# A nanobody and the surface of CcdB

Our target is the bacterial toxin CcdB.

Target sequence: MSQFTLYKNKDKSSAKTYPYFVNVQSDLLDNLNTRLVIPLTPIDLLDKKAPSHLCPTIHIDEGDFVMLTQQMTSVPVKILTDPVNELSTFRNEIIAAIDFLVTGI

Starting nanobody, numbered sequentially along the chain: QVQLVESGGGSVQAGGSLRLSCAASGKTSSINTMGWFRQAPGKEREGVAALEVGSGTQYYADSVKGRFTVSLDNAKNTVYLQMNSLKPEDTALYYCAASQHGGFLALLEDIYEYWGQGTQVTVSA

Predicted starting complex, target first:
Amino acid sequence: MSQFTLYKNKDKSSAKTYPYFVNVQSDLLDNLNTRLVIPLTPIDLLDKKAPSHLCPTIHIDEGDFVMLTQQMTSVPVKILTDPVNELSTFRNEIIAAIDFLVTGI
Amino acid sequence: QVQLVESGGGSVQAGGSLRLSCAASGKTSSINTMGWFRQAPGKEREGVAALEVGSGTQYYADSVKGRFTVSLDNAKNTVYLQMNSLKPEDTALYYCAASQHGGFLALLEDIYEYWGQGTQVTVSA
Repeated sequence: MSQFTLYKNKDKSSAKTYPYFVNVQSDLLDNLNTRLVIPLTPIDLLDKKAPSHLCPTIHIDEGDFVMLTQQMTSVPVKILTDPVNELSTFRNEIIAAIDFLVTGI
Repeated sequence: QVQLVESGGGSVQAGGSLRLSCAASGKTSSINTMGWFRQAPGKEREGVAALEVGSGTQYYADSVKGRFTVSLDNAKNTVYLQMNSLKPEDTALYYCAASQHGGFLALLEDIYEYWGQGTQVTVSA
């Protein structure tokens, strides 16, 4: 359940649109019962929008995705049970997107 | 401590309509999302519709889009599910649920902390 772990979405109703989500919460906060997560959507589902500073592109073995930073939400830690990848190589892009969401810079 | 009480279930012929109600009581200020789930015999419980209390954002399972509408009366702490154009496949025990979470996982039952006892909906051909 470490930071930047990618999880498969088990919710059949949303998994087509958001097949994966990433834990972006710092490991220093592991005593909390919740985690902040950001959904990934397949690039081919986007309506002609280019990737942006807010919504970076993630290219991994599972496919090509856009991270929808503005759709960040909290989840109970107990649902983080299907890790499938690790996105630490995208740390700079992910943190920059979160900084932009919060600060506008 | 949140208590949820569903009402409005019953029997209806295909093509008919029903309106379910879920009254919430207790420490409801911590609730961010109210949801409707259903379980047909022999099937897993599935999300049907949900509503974020603050933003009003609504979520629907694909199987009910265009037929079901979720709404909220904040003054009464009551969420509603308007079910139109009902089909035999909609036959199930319908549960109201409440969560302090929400967002893109609003139809995932595992994020919900509080559950009602359920109300039966039966749709005959």

Every structure and binding effect I describe is inferred by computation, and none has been observed in an experiment.

## CDR3, from its edge to its centre

We begin with D110Y. Asp110, in the binder's CDR3 loop, only grazes the target's Pro76, Lys78 and Ile79. The D110Y variant's predicted engagement with the target fades. Tyrosine grazes the same residues, so its ring gains no real packing, and losing a negative charge near Lys78 may be the cost. The starting design remains the current lead.

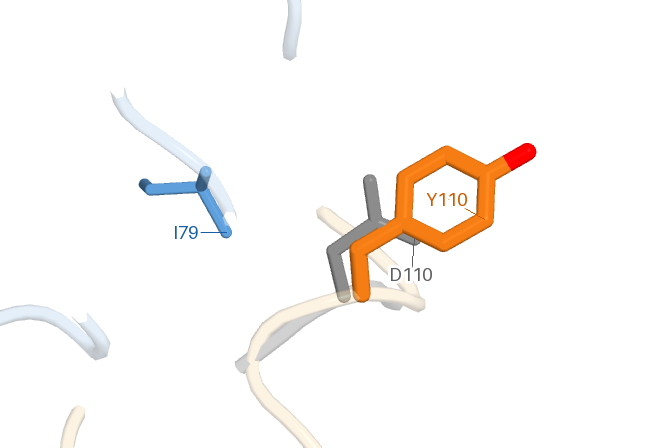
D110Y beside the target's Ile79, with the old side chain gray, the new one orange and target residues blue. Only one of the repeated predictions is pictured each time, with dashes for its possible hydrogen bonds; the description keeps to bonds found in a majority of the models.

Now take F104L. Phe104 packs against the target's Tyr18, Phe21, Val37, Pro39 and Thr73, and its backbone hydrogen-bonds to Ser14. It would seem that F104L leaves predicted affinity far lower. The mutant has no reliable placement on CcdB. Leucine is hydrophobic too, but this largely nonpolar patch probably needs the reach and flat face of a ring.

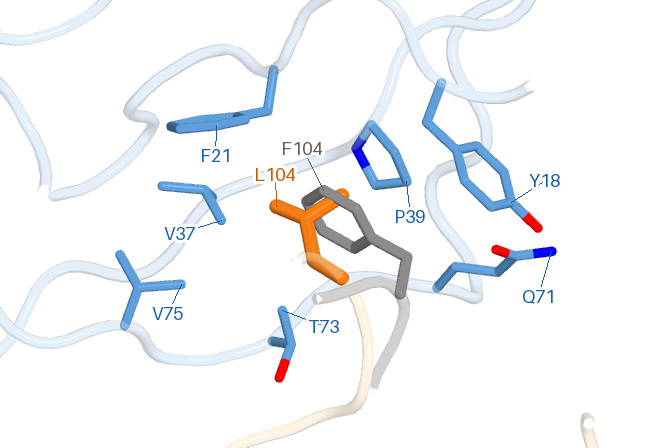
F104L among the target's Tyr18, Phe21, Val37, Pro39, Gln71, Thr73 and Val75.

Our next mutant combines E52R and H101F. Glu52, in CDR2, has no lasting contact with the target. His101, in CDR3, lies against the target's Thr34, Ser74, Val75 and Pro76, and hydrogen-bonds to the backbone and side chain of Ser74. The modelled complex holds together less tightly than the current lead's. Arg52 finds no steady partner, while Phe101 keeps the packing but cannot make the hydrogen bonds. I suspect that loss, though this pair alone cannot establish it.

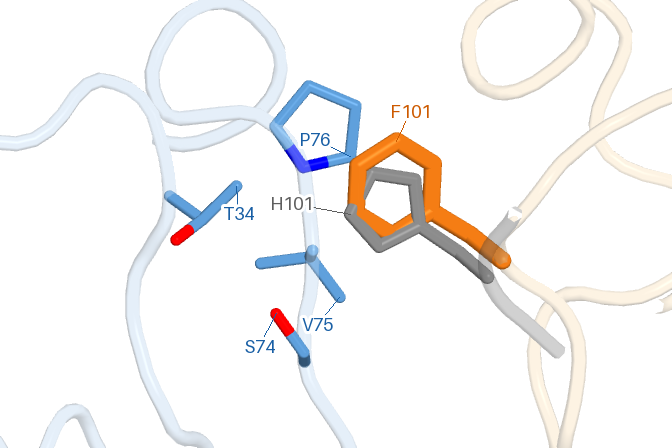
H101F with the target's Thr34, Ser74, Val75 and Pro76.

Consider F104Y with L107R, replacing the ring on the hydrophobic patch and a CDR3 leucine that rests on the target's Ser13. If I had to sum up the prediction in a word, it'd be worse, and by a wide margin. No dependable binding arrangement emerges. Tyrosine's hydroxyl may be hard to bury, or arginine may disturb the loop; we cannot separate the two.

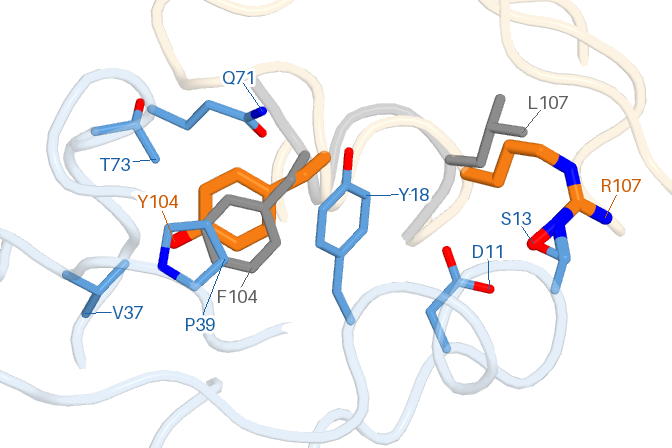
F104Y and L107R near the target's Asp11, Ser13, Tyr18, Val37, Pro39, Gln71 and Thr73.

## CDR1 and the CDR3 contacts

Over in CDR1, we try N32R. Asn32 makes no consistent contact with CcdB. Against the target, N32R makes for a better predicted binder, and this mutant becomes the current lead. Arg32 has no consistent contact in this model either. Elsewhere, the binder's Ile111 gains packing on the target's Ile79, and Leu107 gains a backbone hydrogen bond to the target's Asp11. That bond also appears with D110Y and with the E52R pair, so it hardly explains the gain. The effect may be indirect.

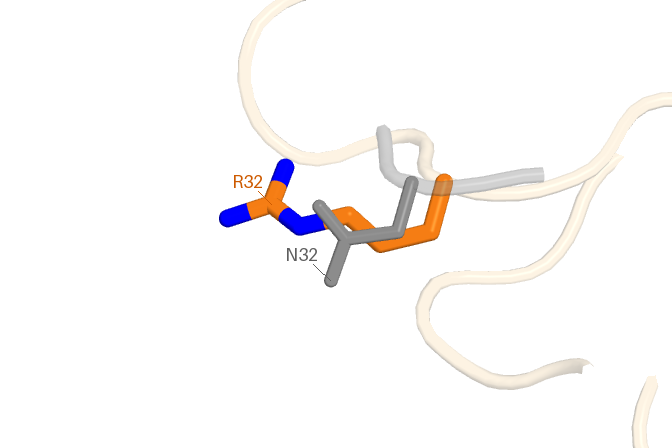
N32R, with no target residue close enough to be drawn.

With Arg32 in place, we return to CDR3 for G102A and L105Y. Gly102 just brushes the target's Thr73, and Leu105 packs on its Phe21 and Val75. This variant's engagement likely fades sharply, and the model cannot settle on a position for it. Both substitutions add bulk, so crowding is plausible, but either could be responsible.

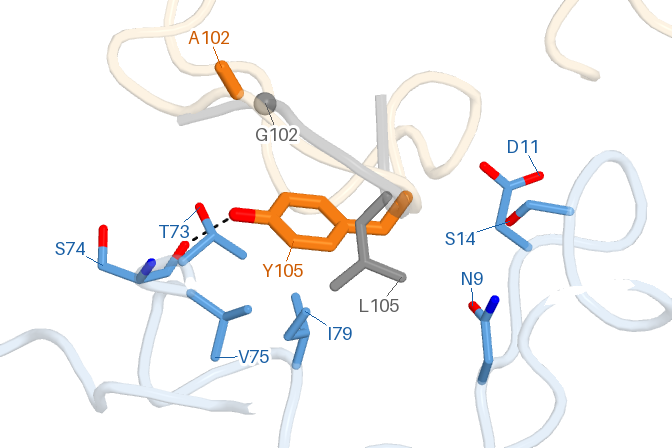
L105Y and G102A near the target's Asn9, Asp11, Ser14, Thr73, Ser74, Val75 and Ile79.

Here is H101F on its own, replacing the histidine that both packs on the target and hydrogen-bonds to its Ser74. It would seem that H101F leaves computed affinity lower. Phenylalanine still covers Thr34, Ser74, Val75 and Pro76, but the hydrogen bonds disappear. With the substitution isolated, we can reasonably infer that histidine's ring nitrogens supply something that packing alone does not.

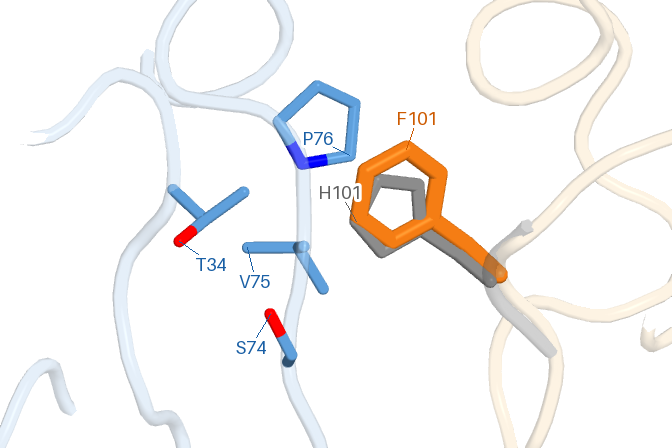
H101F against the target's Thr34, Ser74, Val75 and Pro76.

Next come F104P and L108V. Phe104 fills the hydrophobic patch, while Leu108, also in CDR3, packs on the target's Lys10 and Asp11 and hydrogen-bonds to Asp11 through its backbone. The complex is predicted to be far looser than the current lead's, with no trustworthy geometry. Proline removes the aromatic ring and constrains the backbone, and valine shortens the reach at 108. Both could contribute.

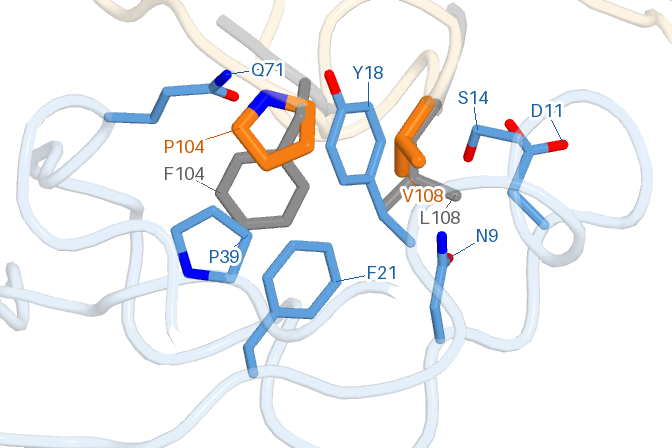
F104P and L108V near the target's Asn9, Asp11, Ser14, Tyr18, Phe21, Pro39 and Gln71.

Let's look at H101W with L107E. His101 is the partner of the target's Ser74, and Leu107 sits on its Ser13 with that backbone bond to Asp11. My one-word summary of the prediction is worse, and greatly so. We get no credible docking. Tryptophan may be too large for histidine's place, and glutamate could be repelled by Asp11, but these remain guesses.

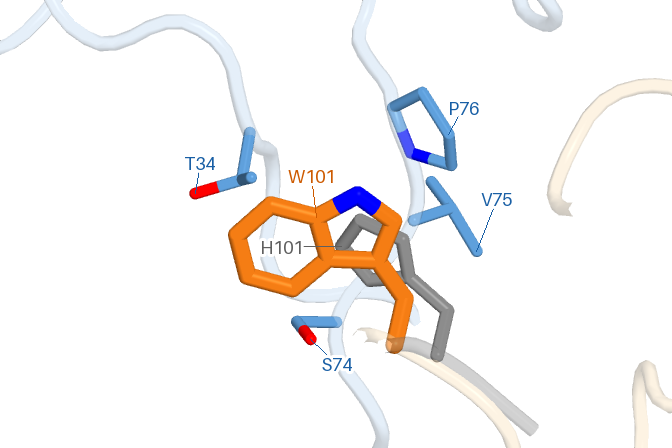
H101W, laid onto the earlier design's pose, with the target's Thr34, Ser74, Val75 and Pro76.

Now we pair L108W with D110E. Leu108 lies against the target's Lys10 and Asp11, and Asp110 skims its Pro76, Lys78 and Ile79. Together, these substitutions make for a better predicted binder, and both join Arg32 in the current lead. Trp108 keeps the packing on Lys10 and Asp11 and extends to Ile79, while Glu110 keeps the charge and the same light contacts. The broad indole bridging these parts of the target is an appealing explanation, though neither substitution is tested alone.

Some contacts are lost along the way: the backbone hydrogen bonds from binder positions 107 and 108 to Asp11 and from 104 to Ser14, and Leu105's packing on Phe21. In this lead's model, we also see Arg32 hydrogen-bonding to the target's Thr73.

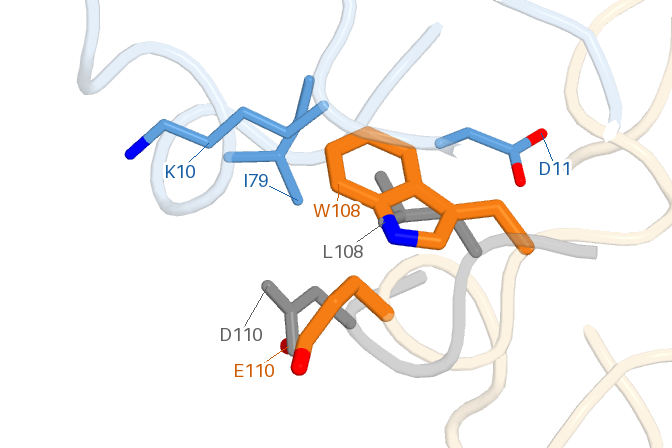
L108W and D110E with the target's Lys10, Asp11 and Ile79.

## The stretch of CDR3 around Thr73

We turn to G103I. Gly103 makes only glancing contact with the target's Thr73. The G103I variant's engagement likely falls away steeply, and no convincing complex is modelled. Glycine can adopt backbone angles that a branched residue resists, so isoleucine may distort the loop next to Phe104, or simply not fit.

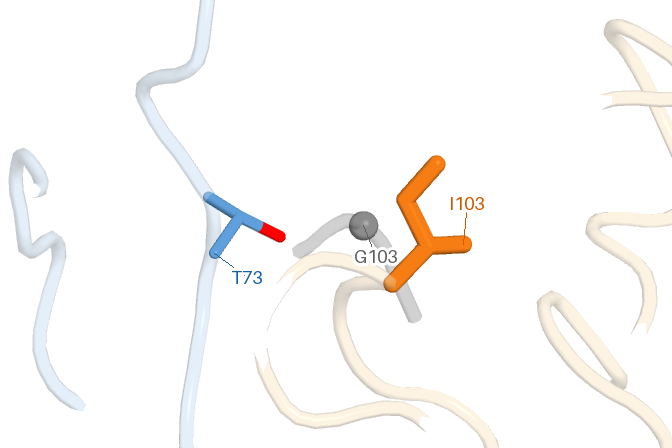
G103I beside the target's Thr73.

Then we have F104I and L105P. Phe104 still occupies its patch, while Leu105 now only skirts the target's Asn9, Asp11, Ser14, Phe21 and Val75. It would seem that this pair leaves predicted affinity much lower. The binder's position becomes uncertain. Losing the ring echoes F104L, and a neighbouring proline may also reshape the loop.

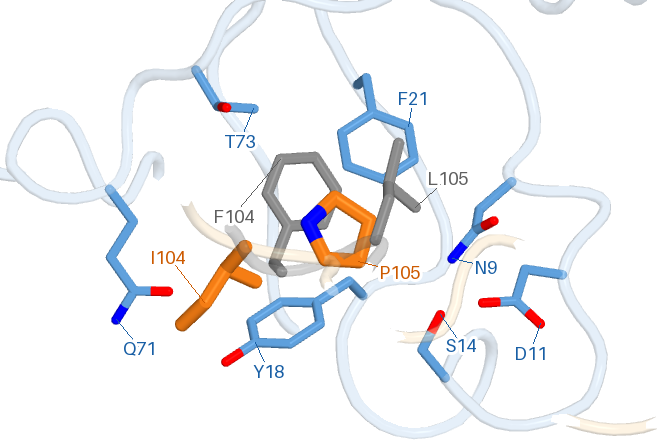
F104I and L105P near the target's Asn9, Asp11, Ser14, Tyr18, Phe21, Gln71 and Thr73.

Take G102V with L107N, replacing the glycine that brushes the target's Thr73 and the leucine on its Ser13. The complex is expected to be much less tight than the current lead's. Val102 gains a backbone hydrogen bond to Thr73, but Asn107 makes only faint contact with Asp11 and Ser13. The binder's Arg32 loses its bond to Thr73, and His101 loses its bond to the Ser74 side chain. The new bond apparently cannot offset these losses, whichever substitution causes them.

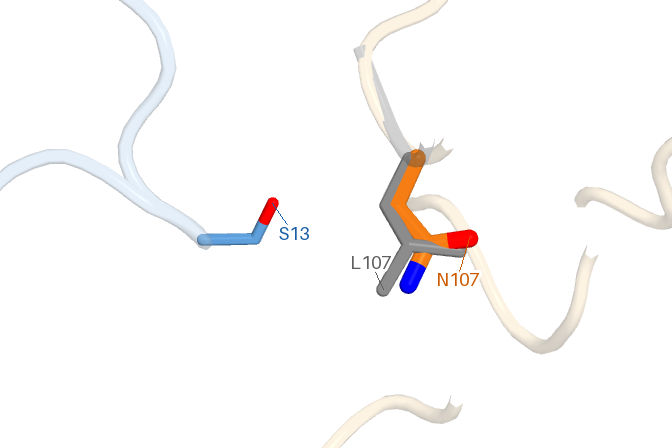
L107N beside the target's Ser13.

Now G102D accompanies F104I, changing the glycine by the target's Thr73 and the ring on the hydrophobic patch. In a word, the prediction is worse, and by a long way. Ile104 keeps Tyr18 and Pro39 but loses Phe21, Val37 and Thr73. Asp102 hydrogen-bonds to Thr73 through backbone and side chain, while Arg32's bond there disappears. The binder's Glu110 gains a salt bridge to the target's Lys78, and Leu105 packs on its Asp11, yet these additions do not appear to repay the lost contacts.

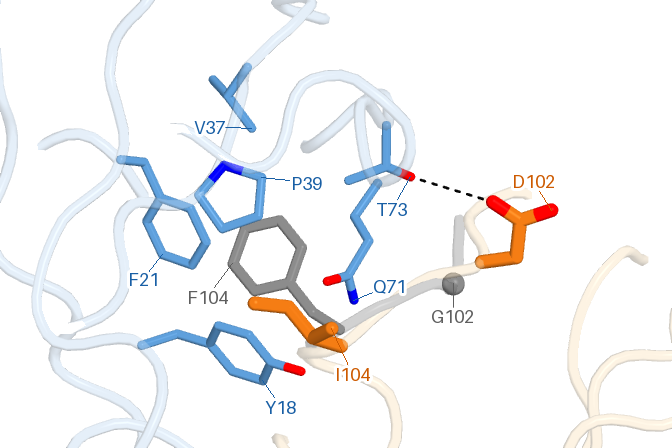
F104I and G102D with the target's Tyr18, Phe21, Val37, Pro39, Gln71 and Thr73.

Consider H101I with L107Y, at the histidine bonded to the target's Ser74 and the leucine resting on its Ser13. Against the target, they make for a far worse predicted binder, with no well-defined placement. Isoleucine offers neither a ring nor side-chain hydrogen bonding, which fits what we saw with H101F, though tyrosine's bulk may matter too.

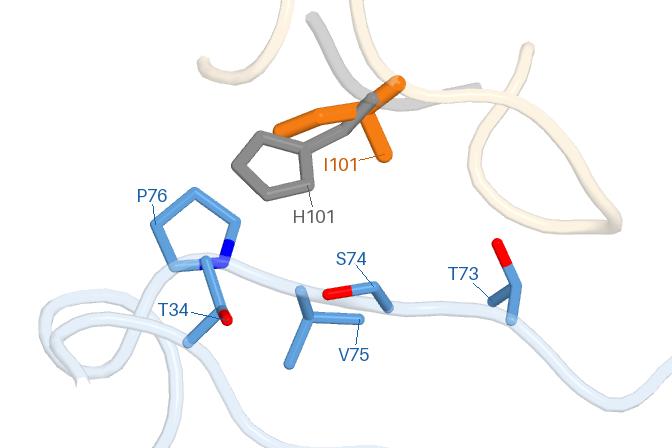
H101I with the target's Thr34, Thr73, Ser74, Val75 and Pro76.

Here is G102D alone, at the glycine lightly touching the target's Thr73. The G102D variant's engagement likely fades. Asp102 again hydrogen-bonds to Thr73, and Arg32 again loses its bond, so the mutant may merely trade partners while sacrificing glycine's flexibility. The decline is smaller than with F104I included, which suggests that losing the ring adds a penalty of its own.

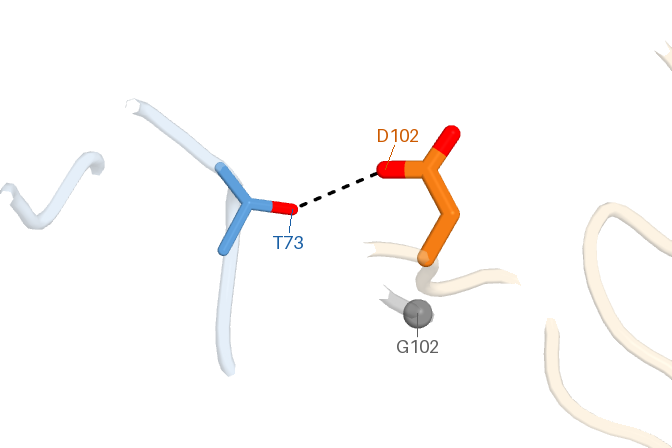
G102D beside the target's Thr73.

We move to G102L with F104R, again replacing the glycine near the target's Thr73 and the ring on its hydrophobic patch. It would seem that they leave computed affinity far lower. The model offers no reliable bound structure. Arginine brings a charge to a mostly nonpolar surface and leucine adds bulk where there was none, so either could be at fault.

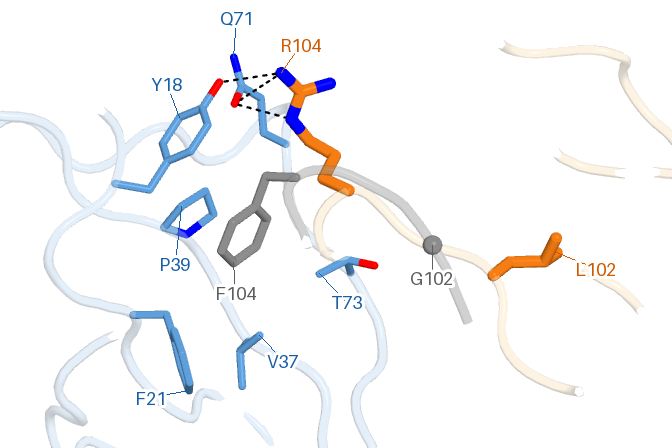
F104R and G102L among the target's Tyr18, Phe21, Val37, Pro39, Gln71 and Thr73.

## What CcdB asks of a binder

The best design overall carries N32R, L108W and D110E. It is predicted to bind far better than the starting nanobody, with moderate confidence in the modelled interface.

Its sequence: QVQLVESGGGSVQAGGSLRLSCAASGKTSSIRTMGWFRQAPGKEREGVAALEVGSGTQYYADSVKGRFTVSLDNAKNTVYLQMNSLKPEDTALYYCAASQHGGFLALWEEIYEYWGQGTQVTVSA

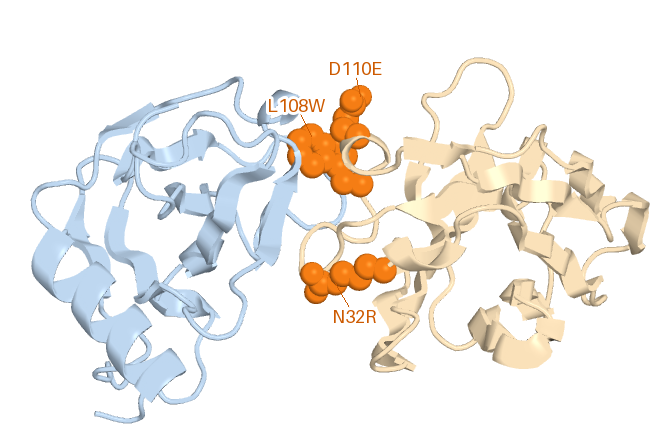
The whole final complex, with the target pale blue, the binder pale orange and side chains that differ from the start as orange spheres.

The predictions favor an interface carried by CDR3. They favor phenylalanine at binder position 104, a nonpolar ring for the target's Tyr18, Phe21, Val37, Pro39 and Thr73, and histidine at 101, a compact ring that packs while hydrogen-bonding to the target's Ser74. Glycine is preferred at 102 and 103, probably for space or flexibility.

Around that core, they favor tryptophan at 108, reaching the target's Lys10, Asp11 and Ile79, together with glutamate at 110. Arginine at 32 helps, although its bond to Thr73 is not present in every model. Leu107 on the target's Ser13 and Leu105 are best retained, with the caveat that they are only ever changed alongside other substitutions. Ile111, never varied, rests on the target's Pro76.

What the predictions discourage is shrinking or charging the side chain at 104, removing the polar atoms at 101, adding side chains to the glycines, and pursuing a new hydrogen bond at the expense of existing contacts.